# An antibody Fv against an RNA-binding S4 domain-containing protein

The target is an RNA-binding S4 domain-containing protein from Bdellovibrionota.

Target sequence: MQDFIPPKPPKSFRIVLELNRSEKRLDAVLLAAIKAQSEDLNLREITRTQYKELFKDGKILIKGQRATPSSSVAKGVTYVDILGFKNK

Starting Fv: VH: QVQLVQSGAEVKKPGSSVKVSCKASGGNFLLNLFSWVRQAPGQGLEYLGEVFVFFGSTNYNKKFKGRVTITADKSTSTAYMELSSLRSEDTAVYYCARSDGLIKGDGPQSQYWGQGTMVTVSS VL: DVVMTQSPLSLPVTLGQPASISCRSSQSLLNSDGNNYLNWFQQRPGQSPRRLIYKASNRSSGVPDRFSGSGSGTDFTLKISRVEAEDVGVYYCMQDLADPYTFGQGTKLEIK

Predicted structure:
């Protein structure tokens, strides 16, 4: 049986994106999900600058690989892991 | 409380258009998917299409090839389905359905349905 | 289009007894994310459809646990462990993997 749920990195916050159709920009889809969740309120208050830094610093992962803001997101379930966000 | 209320029944002549509304209350309208399904009298269910409100992206059943247009109005929390060039075989009850488009965690997902709108196409 | 074939089309059941409905698809409904995009709907007489099961085996919110879904690929089953009077209606399977989304022809569940 294939592993359809990737291992979650230690000390990461996982957002499960479920889309009815492909969307063309990961950064738009993920930001909507971050603003909609209430599990981590510090993350929900992320600024646009902080959000861009997460991408630049390779702290946004899909299947353990660094994601880019302009990646498309496929129909179905995509697991997005956000590493080490702290809002000091 | 989440609710979906559709516009009232319509009687239409062949060749005309109909636009059915689906007013949503409660929940997060922007992150919803709105789907449209019809049922001819005594028949089964047929998918027409859907819209993801936040992205404005749509998916249409190509059987209808440009006759169906699905939209959402964020300011009134209302989804619409317009069917043009009506034929007698378009006589059906038209349903809207609402789902969360972005799901976090493993909890059970919800889906809500409008009450249906009868559209009768006759000369 | 993906053809969804249900059996039986008519299902008389004694109250309190189990019921089982089969659905076959003309192509696999297993997506690359590991989910099978197969849904089950219930339509009671005179009512709107109601989703019971999504992704083959997950109950929608508010659906009693006497309803269960199983299967993978092209073969799927809806089971009702103990039929109650309110379960009368038509049951539809539906695939939402390939465009256009398509429904089965329906199974009418009746109490004997």

Every structure and effect on binding described here is a prediction model's estimate, presumably reasonable but never measured.

## The light-chain edge and the target's polar loop

The first candidate has glutamate in place of light Asp33 and histidine in place of light Tyr101 (numbering is sequential along each chain). In the starting design, the initial reference, the aspartate rests against target Val77 and hydrogen-bonds to its backbone, while the tyrosine bonds to target Lys75. Carrying both changes, the binder is predicted to attach far less firmly. No reliable pose emerges, and neither change can be blamed separately.

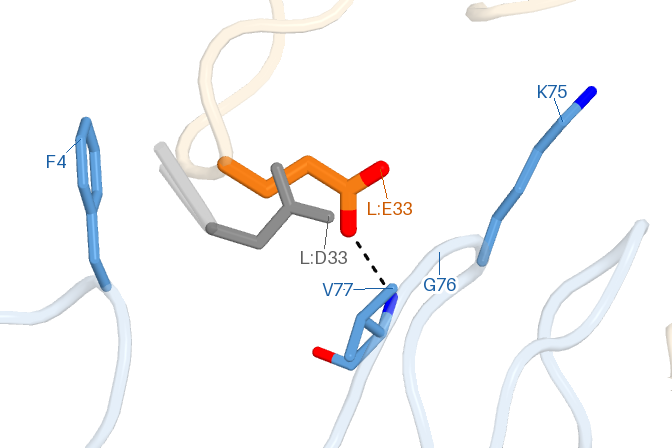
Glutamate in place of light Asp33 near target Lys75, Gly76 and Val77, with the old side chain gray, the new one orange and the target's residues blue. Throughout, dashed lines are the polar contacts of just the one model drawn; the text goes by what most predictions agree on, which may be fewer bonds.

Next comes arginine in place of heavy Ser57, which hydrogen-bonds to target Glu23. For this variant, the computed affinity improves, and it becomes the reference. The arginine forms a salt bridge with Glu23, bonds to target Asn20 and lies against target Arg21. Its reach and multiple hydrogen-bond donors probably outweigh the cost of approaching another positive charge. Heavy Glu50 and Asn59 also gain contact with Arg21.

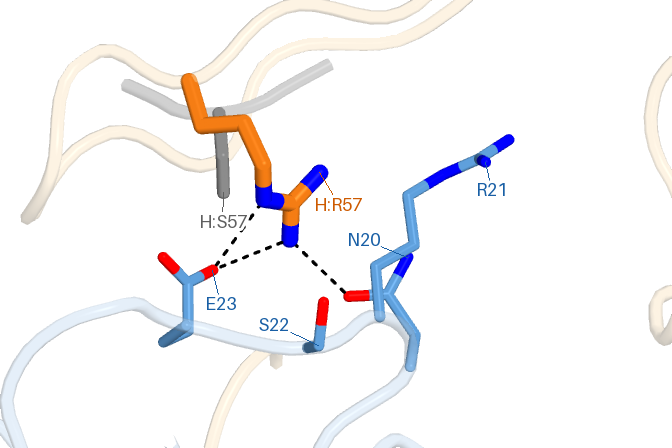
Arginine in place of heavy Ser57, with target Asn20, Arg21, Ser22 and Glu23.

Isoleucine in place of light Asp33 alters a residue that touches target Gly76 and bonds to the backbone of target Val77. The modelled interaction between the target and this variant suffers greatly. Without a dependable pose the cause is uncertain, though a branched hydrocarbon may sit poorly beside a polar stretch of backbone.

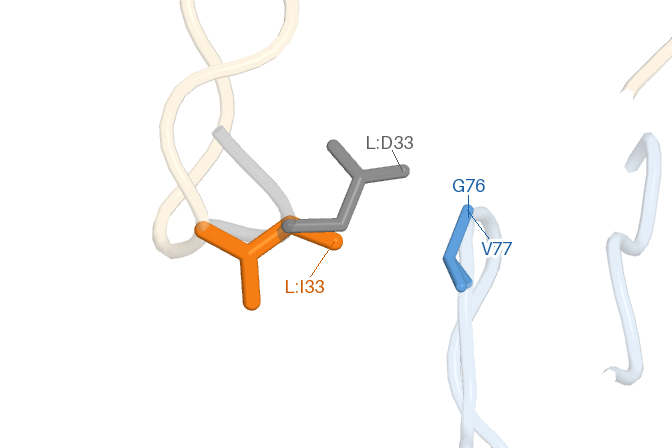
Isoleucine in place of light Asp33, with target Gly76 and Val77.

## The heavy-chain loops and the target's helix

Another candidate has leucine in place of heavy Phe52, which only grazes target Glu23. This variant probably binds about equally, by the prediction, and is not kept. Leucine is just as peripheral. Elsewhere, backbone hydrogen bonds from heavy CDR-H3 to the target's strand rearrange and light Asp33 loses its bond to target Val77, with no evident net effect.

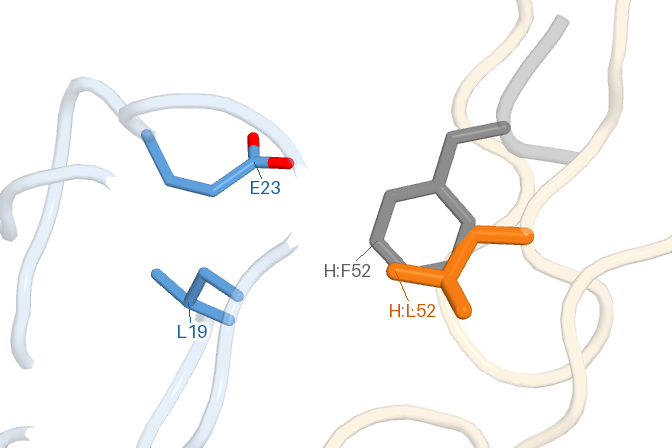
Leucine in place of heavy Phe52, with target Leu19 and Glu23.

Heavy Phe55 lies against target Glu23 and the helical residues Ala28 and Val29. When you put leucine in its place, predicted affinity holds, and the reference stays. Leucine reaches the same residues, suggesting that this patch accepts a nonpolar side chain with or without a ring.

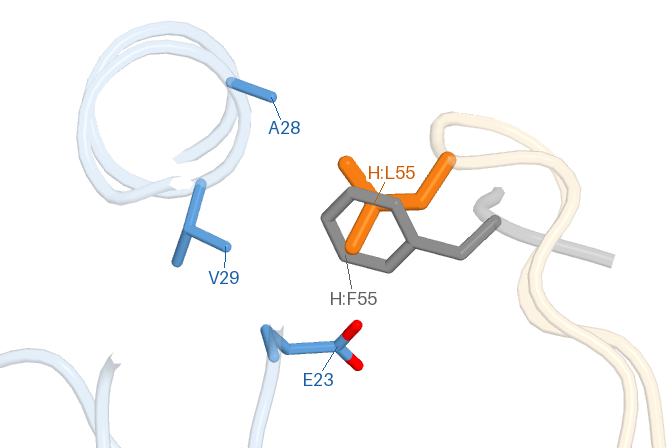
Leucine in place of heavy Phe55, with target Glu23, Ala28 and Val29.

Leucine in place of heavy Phe55 now comes with alanine in place of heavy Phe54, whose ring rests on target Ala32. Carrying this pair, the binder is expected to attach more firmly, and both changes enter the reference. The alanine scarcely reaches Ala32, while the leucine meets target Glu23 and Val29. Heavy Leu31 and Ile103 settle against target Ala36, and the backbone bond to target Glu18 passes from heavy Ile103 to Leu102. Since the leucine alone is neutral, the gain seems to need the alanine, by itself or in combination. Less bulk may let neighbouring loops fit the helix more closely.

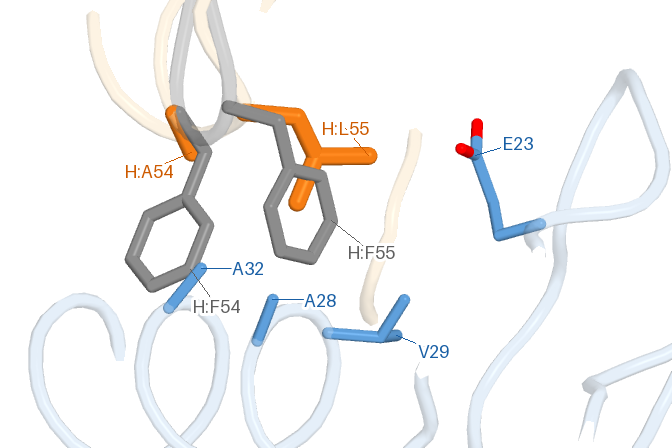
Alanine and leucine in place of heavy Phe54 and Phe55, with the old binder laid onto the new pose beside target Glu23, Ala28, Val29 and Ala32.

Methionine in place of heavy Leu30 changes a position with no lasting target contact. For this variant, the predicted affinity declines. Methionine makes no lasting contact either, but heavy Ile103 leaves target Ala33 and Ala36 for Glu18. The effect appears indirect, and the local contacts do not explain it.

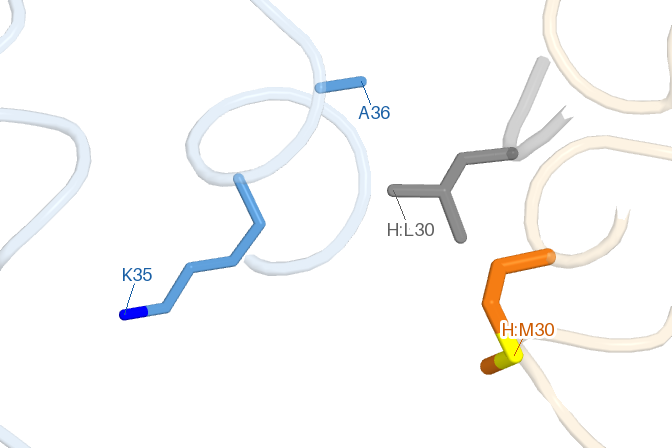
Methionine in place of heavy Leu30, with target Lys35 and Ala36.

The next candidate has lysine in place of heavy Leu33, which touches target Asn20, and histidine in place of heavy Ile103, which lies against target Ala33, Ala36 and Gln37. The computed interaction suffers severely. The lysine only brushes Asn20, and the histidine leaves the helix to skim target Val16, Leu17 and Glu18. Heavy Arg57 also loses its bond to Asn20. Polar replacements plausibly disrupt the close fit of both nonpolar residues, though their shares cannot be separated.

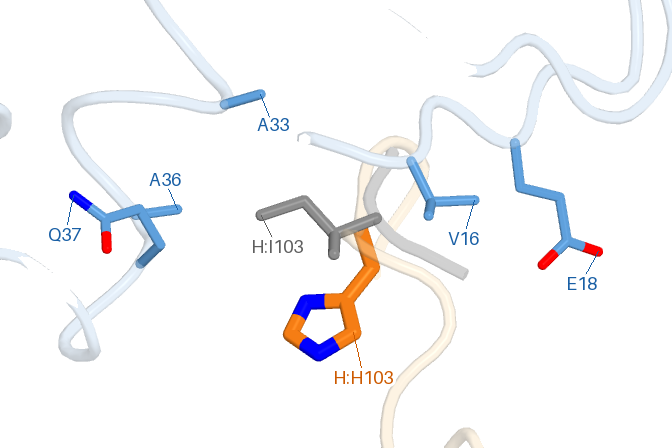
Histidine in place of heavy Ile103, with target Val16, Glu18, Ala33, Ala36 and Gln37.

## Heavy CDR-H2 at the polar loop

Threonine in place of heavy Arg57 replaces the side chain spanning target Asn20, Arg21 and Glu23. In the model, this variant probably binds far worse than the reference. Threonine hydrogen-bonds to Glu23, but the pose shifts and heavy Glu50 loses its bond to Asn20. A short, neutral side chain seems unable to hold the loop as arginine does.

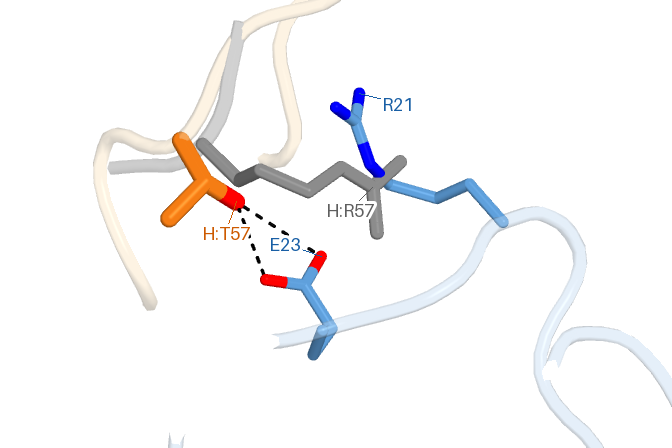
Threonine in place of heavy Arg57, with the old binder laid onto the new pose beside target Arg21 and Glu23.

Lysine in place of heavy Arg57 presents a different cation to the same loop. When you put it into the binder, predicted affinity falls. The salt bridge to target Glu23 survives, but this position no longer engages target Asn20 or Arg21, and heavy Glu50 loses its salt bridge to Arg21. Charge alone thus appears insufficient, and arginine's broad, flat guanidinium group probably matters too.

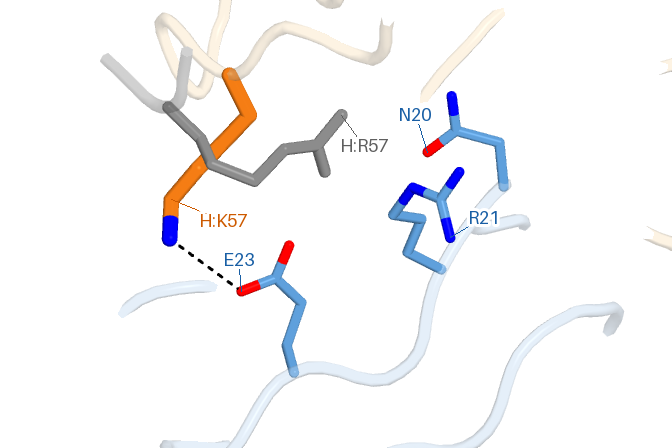
Lysine in place of heavy Arg57, with target Asn20, Arg21 and Glu23.

Arginine in place of heavy Glu50 is paired with aspartate in place of heavy Leu55. The glutamate bonds to target Asn20 and forms a salt bridge with target Arg21, while the leucine touches target Glu23 and Val29. With these changes, the binder is expected to attach much less firmly. No trustworthy pose results. Each change would bring like charges together, and the aspartate would also remove nonpolar cover, so either could be responsible.

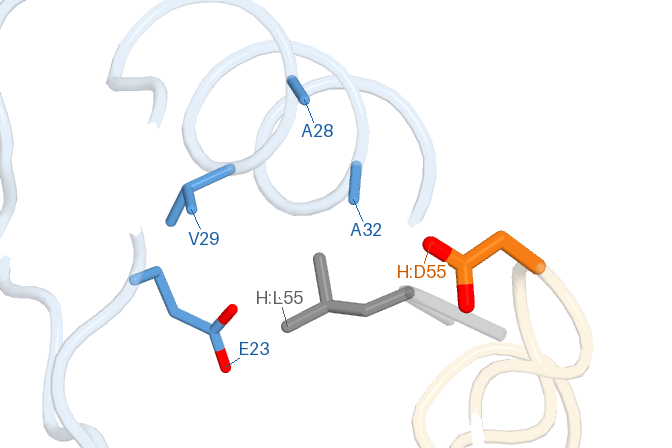
Aspartate in place of heavy Leu55, with the variant laid onto the earlier pose beside target Glu23, Ala28, Val29 and Ala32.

Leucine in place of heavy Phe52 returns, now in a reference where the ring has no steady hold on the target. For this variant, the modelled affinity improves, and it becomes the reference. Leucine merely grazes target Glu23, and heavy Ile103 loses contact with target Ala36 and Gln37, so the contacts offer no clear reason. The same change is neutral beside heavy Phe54 and Phe55, which suggests that its value depends on those neighbours.

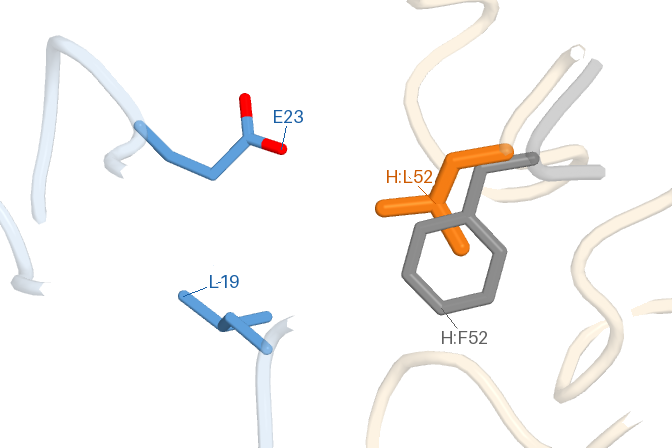
Leucine in place of heavy Phe52, shown with target Leu19 and Glu23.

Threonine in place of heavy Arg57 next accompanies leucine in place of light Asn31. The arginine still engages target Asn20, Arg21 and Glu23, while the asparagine hardly reaches target Lys75. The predicted interaction suffers. Threonine bonds to Glu23 and leucine rests against Lys75, but the salt bridges from heavy positions 50 and 57 vanish. Given the result for threonine alone, losing arginine is the likelier cause.

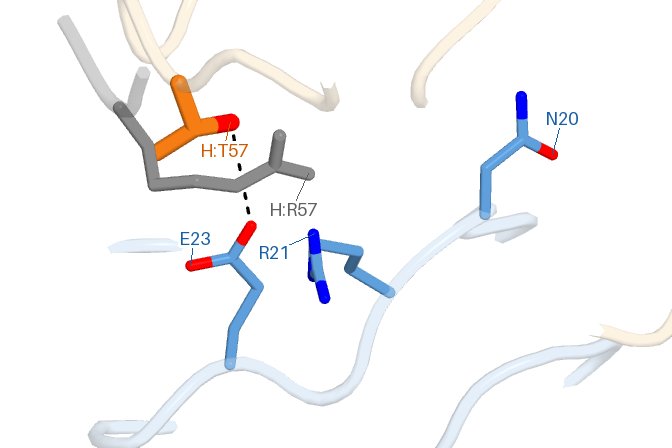
Threonine in place of heavy Arg57, with target Asn20, Arg21 and Glu23.

## Around target Arg21 and beyond the contact surface

Glycine in place of heavy Asn59 removes a side chain that touches and hydrogen-bonds to target Arg21. This variant probably binds about equally, as computed, and the reference stands. Glycine makes little contact, and light Tyr101 also loses its bond to Arg21. These bonds may be dispensable because acidic binder residues still partner that arginine.

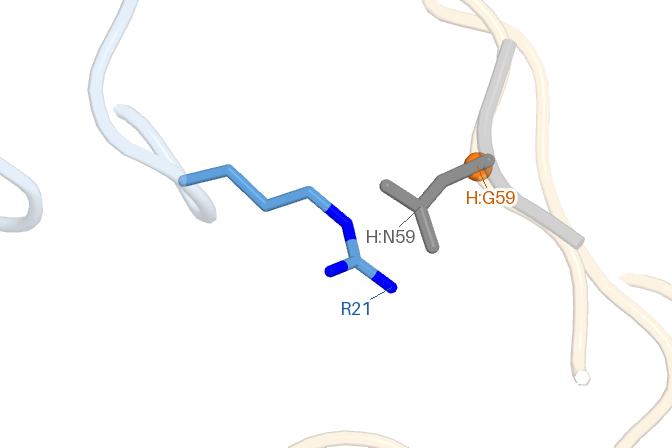
Glycine in place of heavy Asn59, with target Arg21.

Neither heavy Asn32 nor heavy Gly105 contacts the target consistently. When you put leucine in place of the former and lysine in place of the latter, expected affinity holds, and neither is kept. The new side chains also lack steady contacts, which probably explains the tolerance.

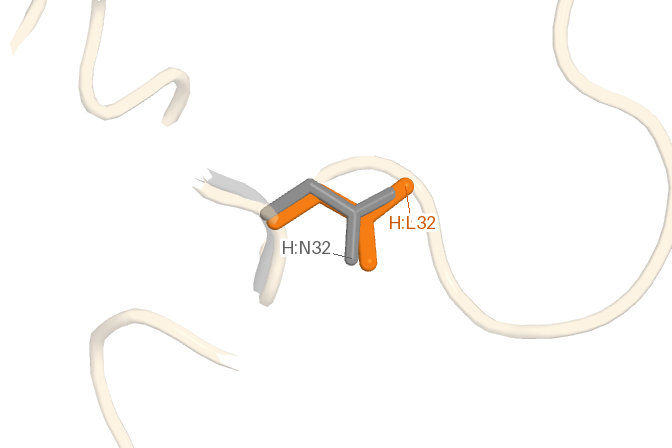
Leucine in place of heavy Asn32, with no target residue close enough to be drawn.

Histidine in place of heavy Asn59 again alters a hydrogen-bond partner of target Arg21. Carrying it, the binder is predicted to attach with about equal firmness, leaving the reference unchanged. Histidine reproduces the asparagine's contacts, and light Tyr101 gains a bond to the backbone of target Asn20. With glycine also tolerated, this side chain seems to contribute little.

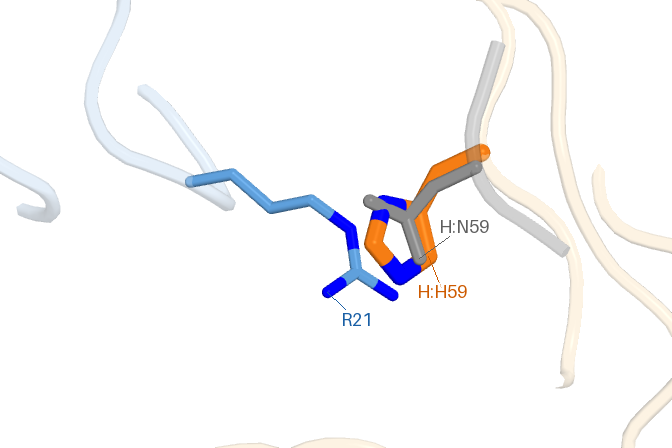
Histidine in place of heavy Asn59, with target Arg21.

## The whole interface

The best design overall has leucine in place of Phe52, alanine in place of Phe54, leucine in place of Phe55 and arginine in place of Ser57, all in heavy CDR-H2. It is predicted to bind far better than the start, and its interface is modelled with confidence.

Final Fv: VH: QVQLVQSGAEVKKPGSSVKVSCKASGGNFLLNLFSWVRQAPGQGLEYLGEVLVALGRTNYNKKFKGRVTITADKSTSTAYMELSSLRSEDTAVYYCARSDGLIKGDGPQSQYWGQGTMVTVSS VL: DVVMTQSPLSLPVTLGQPASISCRSSQSLLNSDGNNYLNWFQQRPGQSPRRLIYKASNRSSGVPDRFSGSGSGTDFTLKISRVEAEDVGVYYCMQDLADPYTFGQGTKLEIK

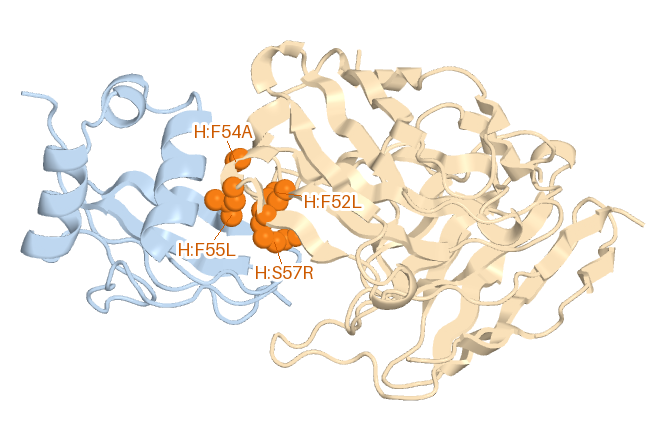
The final complex, with the target pale blue, the binder pale orange and the side chains that differ from the start as orange spheres.

At the target's polar loop, the predictions favor complementary charges with the reach to hydrogen-bond. Heavy position 57 does best with arginine, linking target Asn20 and Glu23, while heavy Glu50 and light Asp99 pair with target Arg21, joined by light Tyr101. Heavy position 59 is permissive.

Toward the helix, they favor modest nonpolar side chains: the combination of heavy Leu52, Ala54 and Leu55 over three phenylalanines, with heavy Leu31, Leu102 and Ile103 covering the target's alanines. Along the strand, heavy Leu102 and Lys104 bond backbone to backbone with target Glu18 and Val16, and light Lys55 supplies a countercharge for Glu18.

The predictions disfavor serine, threonine or lysine at heavy 57, methionine at heavy 30 and isoleucine at light 33, where aspartate is best retained. Three further warnings apply to pairs: glutamate at light 33 with histidine at light 101, lysine at heavy 33 with histidine at heavy 103, and arginine at heavy 50 with aspartate at heavy 55.